Biochemist: The site mixes aromatic and other nonpolar groups with exposed loop backbone and scattered charges. How does a binder cover the greasy parts without leaving the polar ones short of partners? The target is a chorismate pyruvate-lyase family protein from Bacteroidota, possibly a single domain of it, and the binder is an 82-residue minibinder.

Target sequence: MYKQNNEFTNVDYILYELMHTTKSTTKLMERIAKMTLNVDLIKQSQYTVNEKFFLKRQTLLFFSSVYQPIIYSESLINFCNISHDQQRLLSSGSLTIGRVFSNQEIDKKNITIETIQSKAVMGKLACKSQEIYCKEYEMFVDKINIGIIKEYFSKETIQRAIC

Starting binder: SEEIFDLYEEAFDVLKERKKEALKELKEAGEDSPEAVKKVKKEFFKLKKRLYKLYRKYREADGEGAELFAEAFEEILEEYEQ

This is the structural model for those sequences.
């Protein structure tokens, strides 16, 4: 039976794809897991810097049948670079960023990946892993920079989500 | 602390098994319409979210936090059973 090898390969494959993909995290996770990726808003605030409007979001990502965090995300979105309807959808807290822009070309630039130790992030992920990956990047939608995203995940949170 | 996380994992597994039992009971009673199944799934999604919030509230508490977490989860279960 090849299931155990496929499950091990799937976790390492998903980790690799999350770290390296320049495309939508939402589409990636849904394609690999064949489950809907949902979001819950932890916190958001809107503010102005030099007449530019920004939305700061903190969100949990999980598969729709299970409220068990996979990815914790922090985003800073430049509202001046997206439509008013997209601003409203993001502010609602009900959609992933990838779903708001699902019909547009998503690209990620200046990607950095760090391993961190953070009790605060461990709490948000509801995990005990000391090895947490932080992927930070500039997000582009149809070649327009819409902001900066940080995605936090661990092998533990991915493994429990696909098993 | 790890003690509260272990309790969270145990509580999550309890909710997972109770959901399976609830869905099984609907099916055995012939009451498993798409609407009824969706209602059960939505109820347990909400309970898992309450459990997560409970974990977040107590995870940084001292040693009494584990007892308070366990008591609060039992209250969630009692409310659901009623």
């Amino acid at each position: 039976m090849y299931k155990q090898n496929n499950e091990f390969t799937n976790v390492d494959y998903i980790l690799y794809e999350l770290m390296h993909t320049t495309k939508s995290t939402t589409k990636l996770m849904e394609r690999i897991a064949k489950m809907t990726l949902n979001v819950d808003l932890i916190k958001q605030s809107q503010y102005t810097v030099n007449e530019k409007f920004f939305l700061k979001r903190q969100t949990l990502l999980f598969f729709s049948s299970v409220y068990q965090p996979i990815i914790y995300s922090e985003s800073l979105i430049n509202f001046c670079n997206i439509s008013h309807d997209q601003q409203r959808l993001l502010s609602s807290g009900s959609l992933t960023i990838g779903r708001v822009f699902s019909n547009q070309e998503i690209d990620k630039k200046n990607i950095t990946i760090e391993t961190i130790q953070s009790k605060a992030v461990m709490g948000k992920l509801a995990c005990k892993s000391q090895e947490i990956y932080c992927k930070e990047y500039e997000m582009f939608v149809d070649k327009i920079n819409i902001g900066i995203i940080k995605e936090y995940f661990s092998k533990e949170t991915i493994q429990r989500a696909i098993c | 602390s790890e003690e509260i996380f272990d309790l969270y994992e145990e509580a999550f597994d309890v909710l997972k098994e109770r959901k399976k039992e609830a869905l099984k009971e609907l099916k055995e009673a012939g009451e498993d319409s798409p609407e009824a199944v969706k209602k059960v799934k939505k109820e347990f999604f909400k309970l898992k979210k309450r459990l997560y919030k409970l974990y977040r509230k107590y995870r940084e508490a001292d040693g009494e936090g584990a007892e308070l977490f366990a008591e609060a989860f039992e209250e969630i279960l009692e409310e659901y059973e009623q």

Structural biologist: Every structure and outcome here is a model's prediction, plausible but unconfirmed by measurement. Each round makes a change to the running best and is judged against it.

Biochemist: What does R56M do, in the binder's second helix?

Structural biologist: It is disfavored by the calculation. Arg56 lies against the target's Gly123 and Lys124, close to the lysine's positive charge. Methionine keeps those contacts without the repulsion, while binder Tyr55 gains contact with target Gly123 and binder Tyr52 loses target Ala126. Removing a like charge is apparently not enough to help.

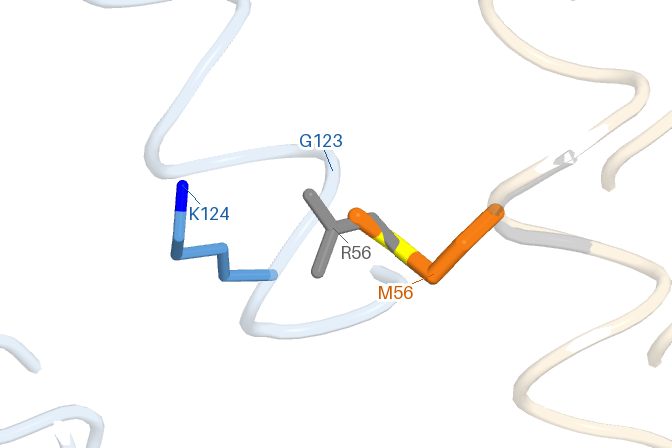
R56M beside target Gly123 and Lys124, with the old side chain gray, the new one orange and target residues blue. Throughout, dashed lines are the polar contacts of just the one model drawn; a bond that most other predictions lack is treated as absent in the text.

Biochemist: And F45V, earlier in that helix?

Structural biologist: The calculation strongly disfavors it. Phe45 rests against the target's aromatic Phe62 and Tyr67, whereas valine only grazes Ser64. Binder Arg56 also stops resting against target Gly123 and Lys124. In this design, the ring seems to help seat the helix.

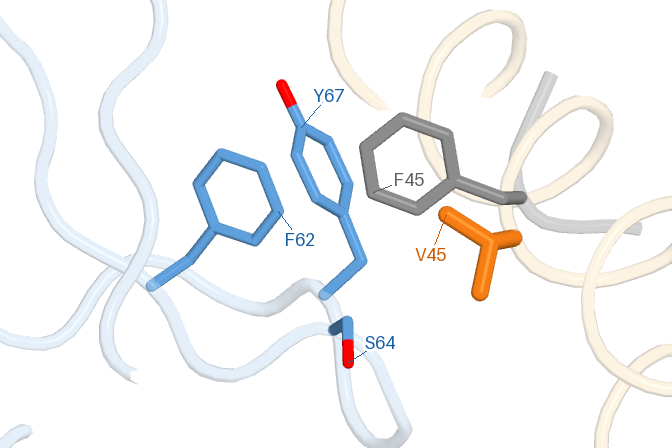
F45V with target Phe62, Ser64 and Tyr67.

Biochemist: What about reversing a charge with R56E?

Structural biologist: That is disfavored. Glutamate forms a salt bridge with target Lys124, and binder Tyr55 reaches target Gly123, but arginine's close fit against both target residues is lost. That fit may be worth more than the charge pairing.

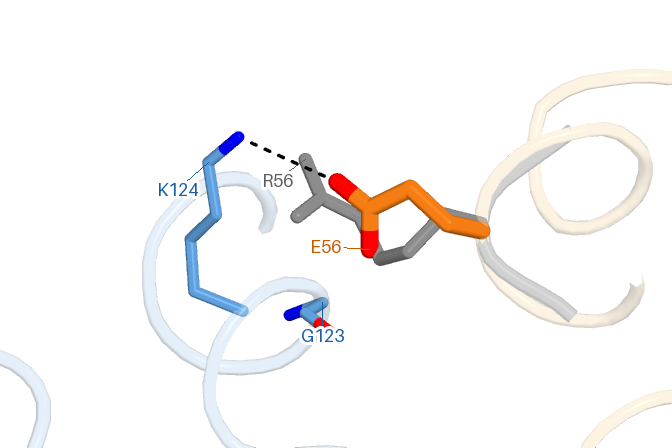
R56E with target Gly123 and Lys124.

Biochemist: How does F5K fare, in the first helix?

Structural biologist: It is strongly disfavored. Phe5 covers the target's loop at Ala126, Cys127 and Lys128. Lysine stays against the latter two and hydrogen-bonds to the Cys127 backbone, but loses Ala126. Among other shifts, binder Tyr52 no longer presses against target Lys124 and Ala126. New polar contacts are probably a poor substitute for a broad nonpolar face here.

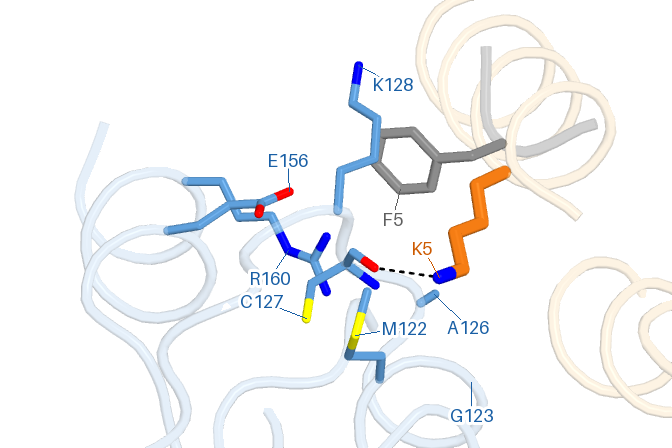
F5K with nearby target residues, including Ala126, Cys127 and Lys128.

Biochemist: And D6R, next door?

Structural biologist: The calculation is indifferent. Aspartate only brushes target Lys128 in this design, and arginine finds no lasting partner, so little seems to be at stake. The change is not kept.

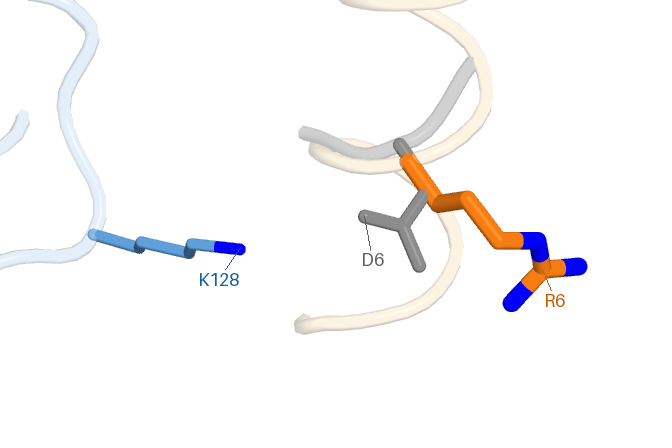
D6R with target Lys128.

Biochemist: Back in the second helix, what happens with K49T?

Structural biologist: This change is strongly disfavored by the calculation. Lys49 forms a salt bridge with target Asp40 and lies along Tyr67. With threonine, the model cannot place the binder reliably, so there are no new contacts to interpret. A short, neutral side chain presumably lacks both the reach and the charge.

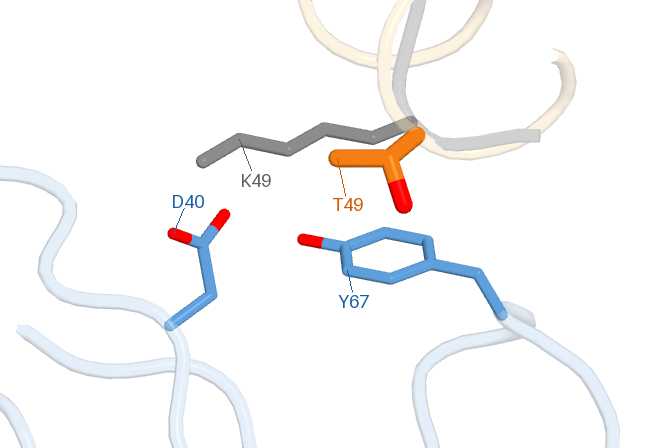
K49T with target Asp40 and Tyr67.

Biochemist: What about a larger residue there, K49W?

Structural biologist: It too is strongly disfavored, and the binder's placement is again uncertain. Tryptophan offers plenty of nonpolar surface but no positive charge for target Asp40. Together, these rounds suggest that lysine's slender chain and charged tip suit this spot.

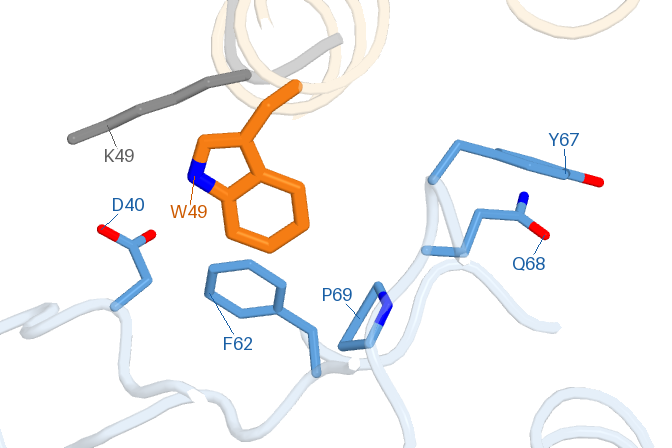
K49W with target Asp40, Phe62, Tyr67, Gln68 and Pro69.

Biochemist: How about R59G, farther along the second helix?

Structural biologist: The calculation disfavors it. Arg59 hydrogen-bonds to the backbone of target Lys119 and rests against Gly123, while glycine makes no steady contact. Losing the side chain probably uncovers that patch, and glycine also tends to destabilize helices.

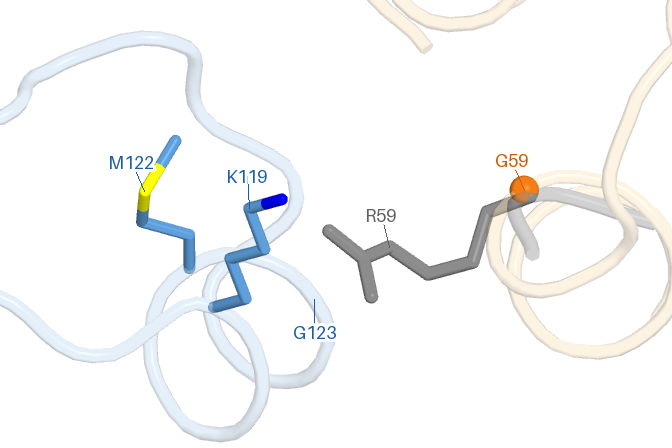
R59G with target Lys119, Met122 and Gly123.

Biochemist: What does Y52Q do, in the same helix?

Structural biologist: It is strongly disfavored. Tyr52 nestles among the target's Leu60, Tyr67, Pro69, Lys124 and Ala126, and hydrogen-bonds to the Lys124 backbone. The glutamine variant has no dependable predicted arrangement. Glutamine can form hydrogen bonds, but probably cannot fill that space as a ring does. The starting design remains the running best.

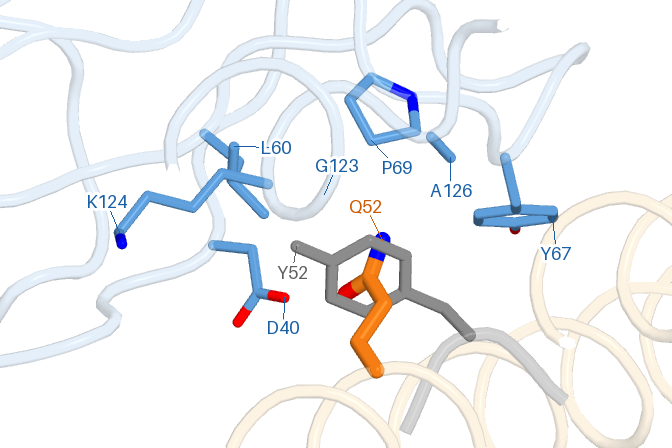
Y52Q with target residues including Leu60, Tyr67, Pro69, Lys124 and Ala126.

Biochemist: And Y55F, a helical turn away?

Structural biologist: That is favored by the calculation and becomes the running best. Tyr55 touches target Ala126; phenylalanine keeps that contact and adds Gly123, while binder Phe5 gains target Met122. Only a hydroxyl is removed, so a wholly nonpolar ring may settle better against these small residues.

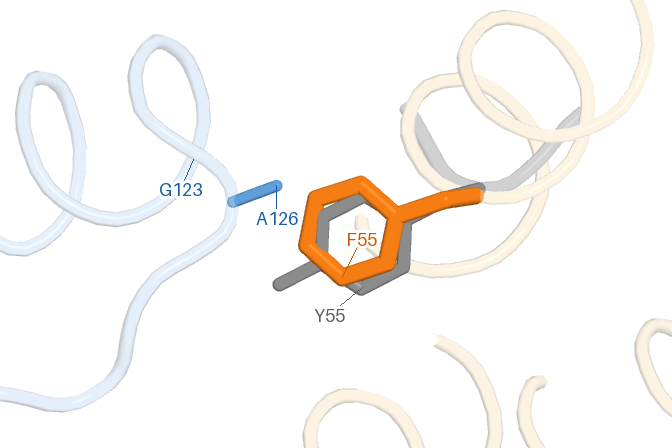
Y55F with target Gly123 and Ala126.

Biochemist: With Phe55 in place, what about R59L?

Structural biologist: The calculation favors it, and it is carried forward. Leucine gives up the hydrogen bond to target Lys119 but stays against Gly123. Binder Phe5 now touches that glycine too, and binder Arg56 hydrogen-bonds to its backbone. Binder Glu9 also no longer sits near the like charge of target Glu156. Given the result of R59G, position 59 seems to need a helix-friendly side chain covering the surface more than it needs arginine's hydrogen bond.

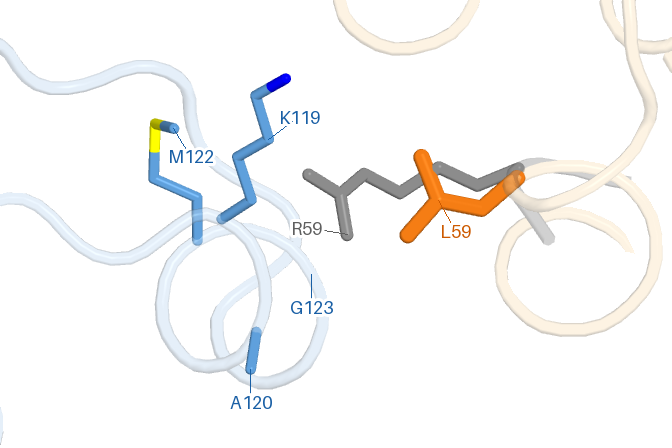
R59L with target Lys119, Ala120, Met122 and Gly123.

Biochemist: What comes of F55D?

Structural biologist: It is strongly disfavored. The ring lying over target Gly123 and Ala126 is gone, and the model cannot settle on how the binder sits. Aspartate is short and costly to strip of water, which likely makes it a poor match for this uncharged patch.

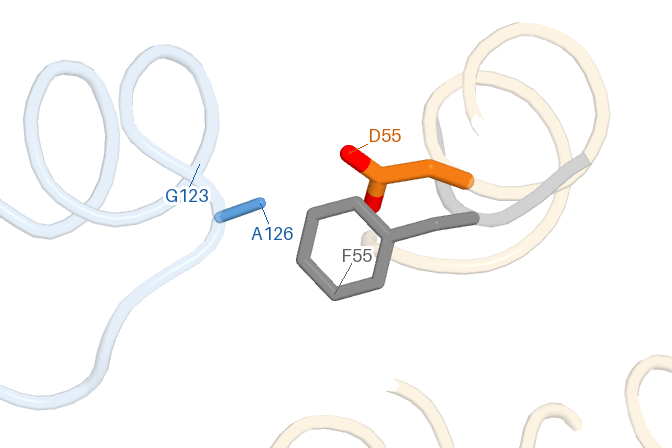
F55D laid onto the earlier design's pose, with target Gly123 and Ala126.

Biochemist: How does F45M compare with the running best?

Structural biologist: It is disfavored by the calculation. Phe45 now sits against target Phe62, Ser65 and Tyr67, whereas methionine only skims Ser64, Ser65 and Tyr67. A new hydrogen bond from binder Glu9 to target Gln68 does not make up the difference. The flexible chain seems to hold this design against the loop less well than a ring.

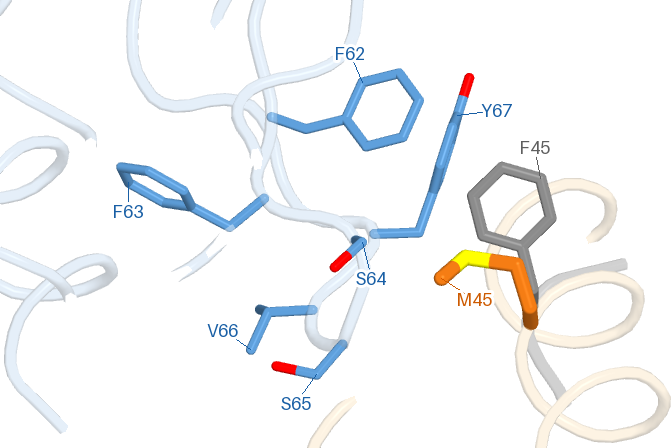
F45M with the target stretch from Phe62 to Tyr67.

Biochemist: And K48Q, also in the second helix?

Structural biologist: This one is favored and joins the running best. Lys48 makes only glancing contact with target Val66 and Tyr67. Glutamine lies against Tyr67 and hydrogen-bonds to its backbone, and binder Phe45 gains target Val66. Loops often leave backbone groups available, and a neutral amide is a plausible partner for them.

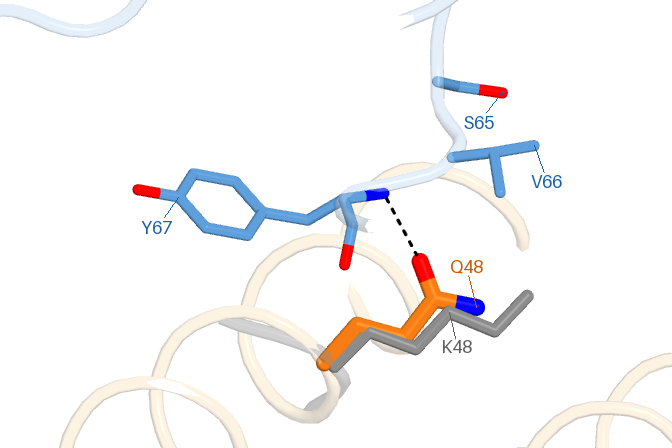
K48Q with target Ser65, Val66 and Tyr67.

Biochemist: What does F45V do in this background?

Structural biologist: Now it is neither favored nor disfavored, and Phe45 stays. Valine keeps target Ser65 but loses Phe62, Val66 and Tyr67, while binder Lys19 gains a hydrogen bond to the Ser65 backbone. The same change is very costly in the starting design. Perhaps Gln48 now secures the loop, but the backgrounds also differ at binder positions 55 and 59, so no single change gets the credit.

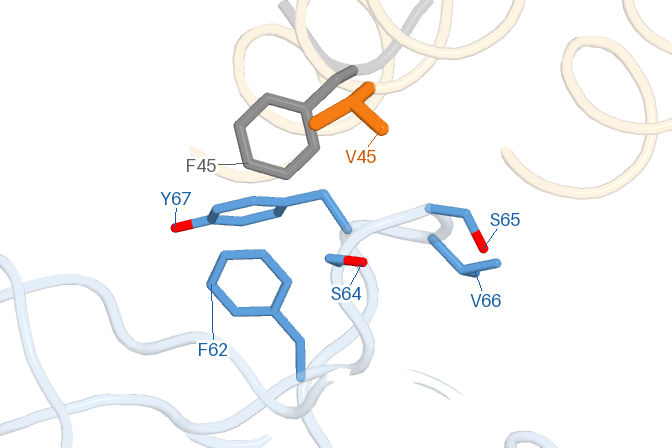
F45V with target Phe62, Ser64, Ser65, Val66 and Tyr67.

Biochemist: And F45Y?

Structural biologist: The calculation rates it about level, so it is not adopted. Tyrosine keeps target Phe62, Ser65 and Tyr67, though not Val66. Its ring appears to do much the same job, with no evident gain from the hydroxyl.

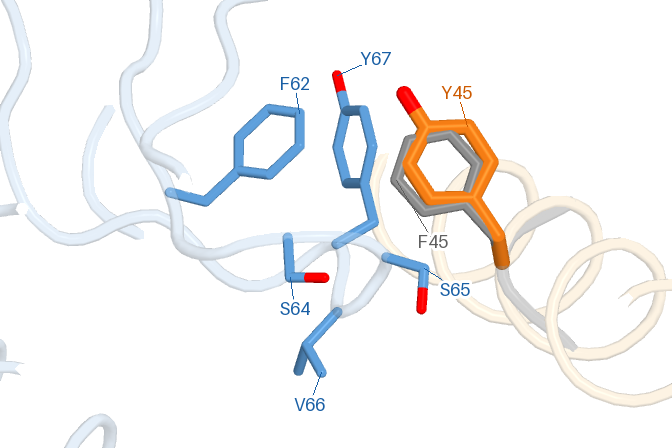
F45Y with target Phe62, Ser64, Ser65, Val66 and Tyr67.

Biochemist: What about K19Q, in the first helix?

Structural biologist: It makes no appreciable difference and is not kept. Lysine scarcely reaches target Ser65 and Val66, and glutamine has no persistent contact, as suits a position at the rim of the interface.

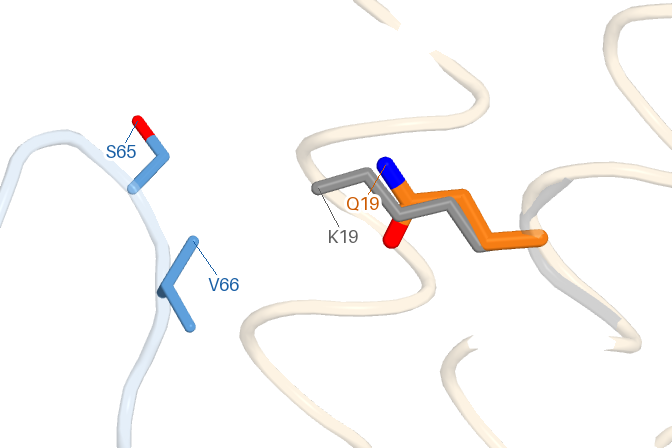
K19Q with target Ser65 and Val66.

Biochemist: And K41E, in the second helix?

Structural biologist: The calculation has no preference, and Lys41 stays. Either side chain merely brushes target Ser65, which suggests that charge matters little there.

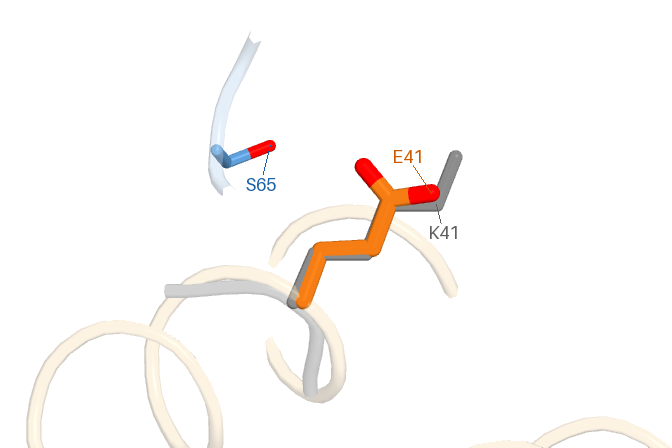
K41E with target Ser65.

Biochemist: Which design comes out best overall?

Structural biologist: The one carrying K48Q+Y55F+R59L. The calculation strongly favors it over the start, and its interface is predicted with confidence.

Its sequence is: SEEIFDLYEEAFDVLKERKKEALKELKEAGEDSPEAVKKVKKEFFKLQKRLYKLFRKYLEADGEGAELFAEAFEEILEEYEQ

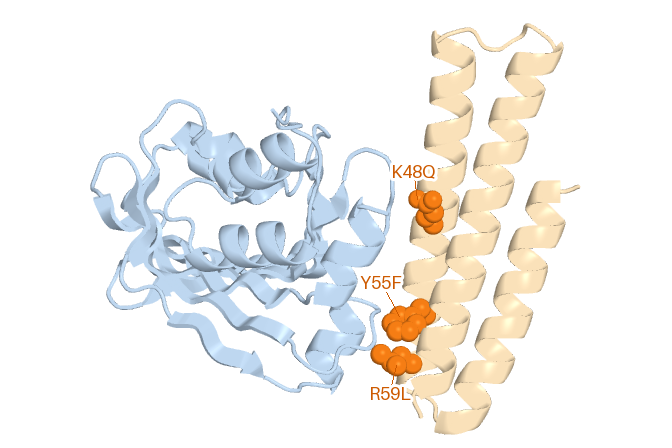
The whole final complex, with the target pale blue, the binder pale orange and the side chains changed by K48Q+Y55F+R59L as orange spheres.

Biochemist: So what does this target want from a binder?

Structural biologist: The predictions favor an aromatic core with well-placed polar partners. Binder Tyr52 spans the target's Tyr67 and Lys124 regions, while binder Phe5 and Phe55 cover the surface around target Gly123 and Ala126, and a leucine at 59 extends that nonpolar cover. Among the binder's polar residues, they favor lysine at 49 for target Asp40, glutamine at 48 for the Tyr67 backbone, and arginine at 56 despite the nearby target Lys124. Position 45 accepts phenylalanine or tyrosine, and tolerates valine only in the improved background.

They disfavor replacing the rings at 5, 52 or 55 with charged or polar side chains, swapping Lys49 for something short or bulky, and putting glycine at 59. They also warn against trading a close fit for tidier charge pairing at 56. The changes at the binder's peripheral positions 6, 19 and 41 offer no predicted gain in binding.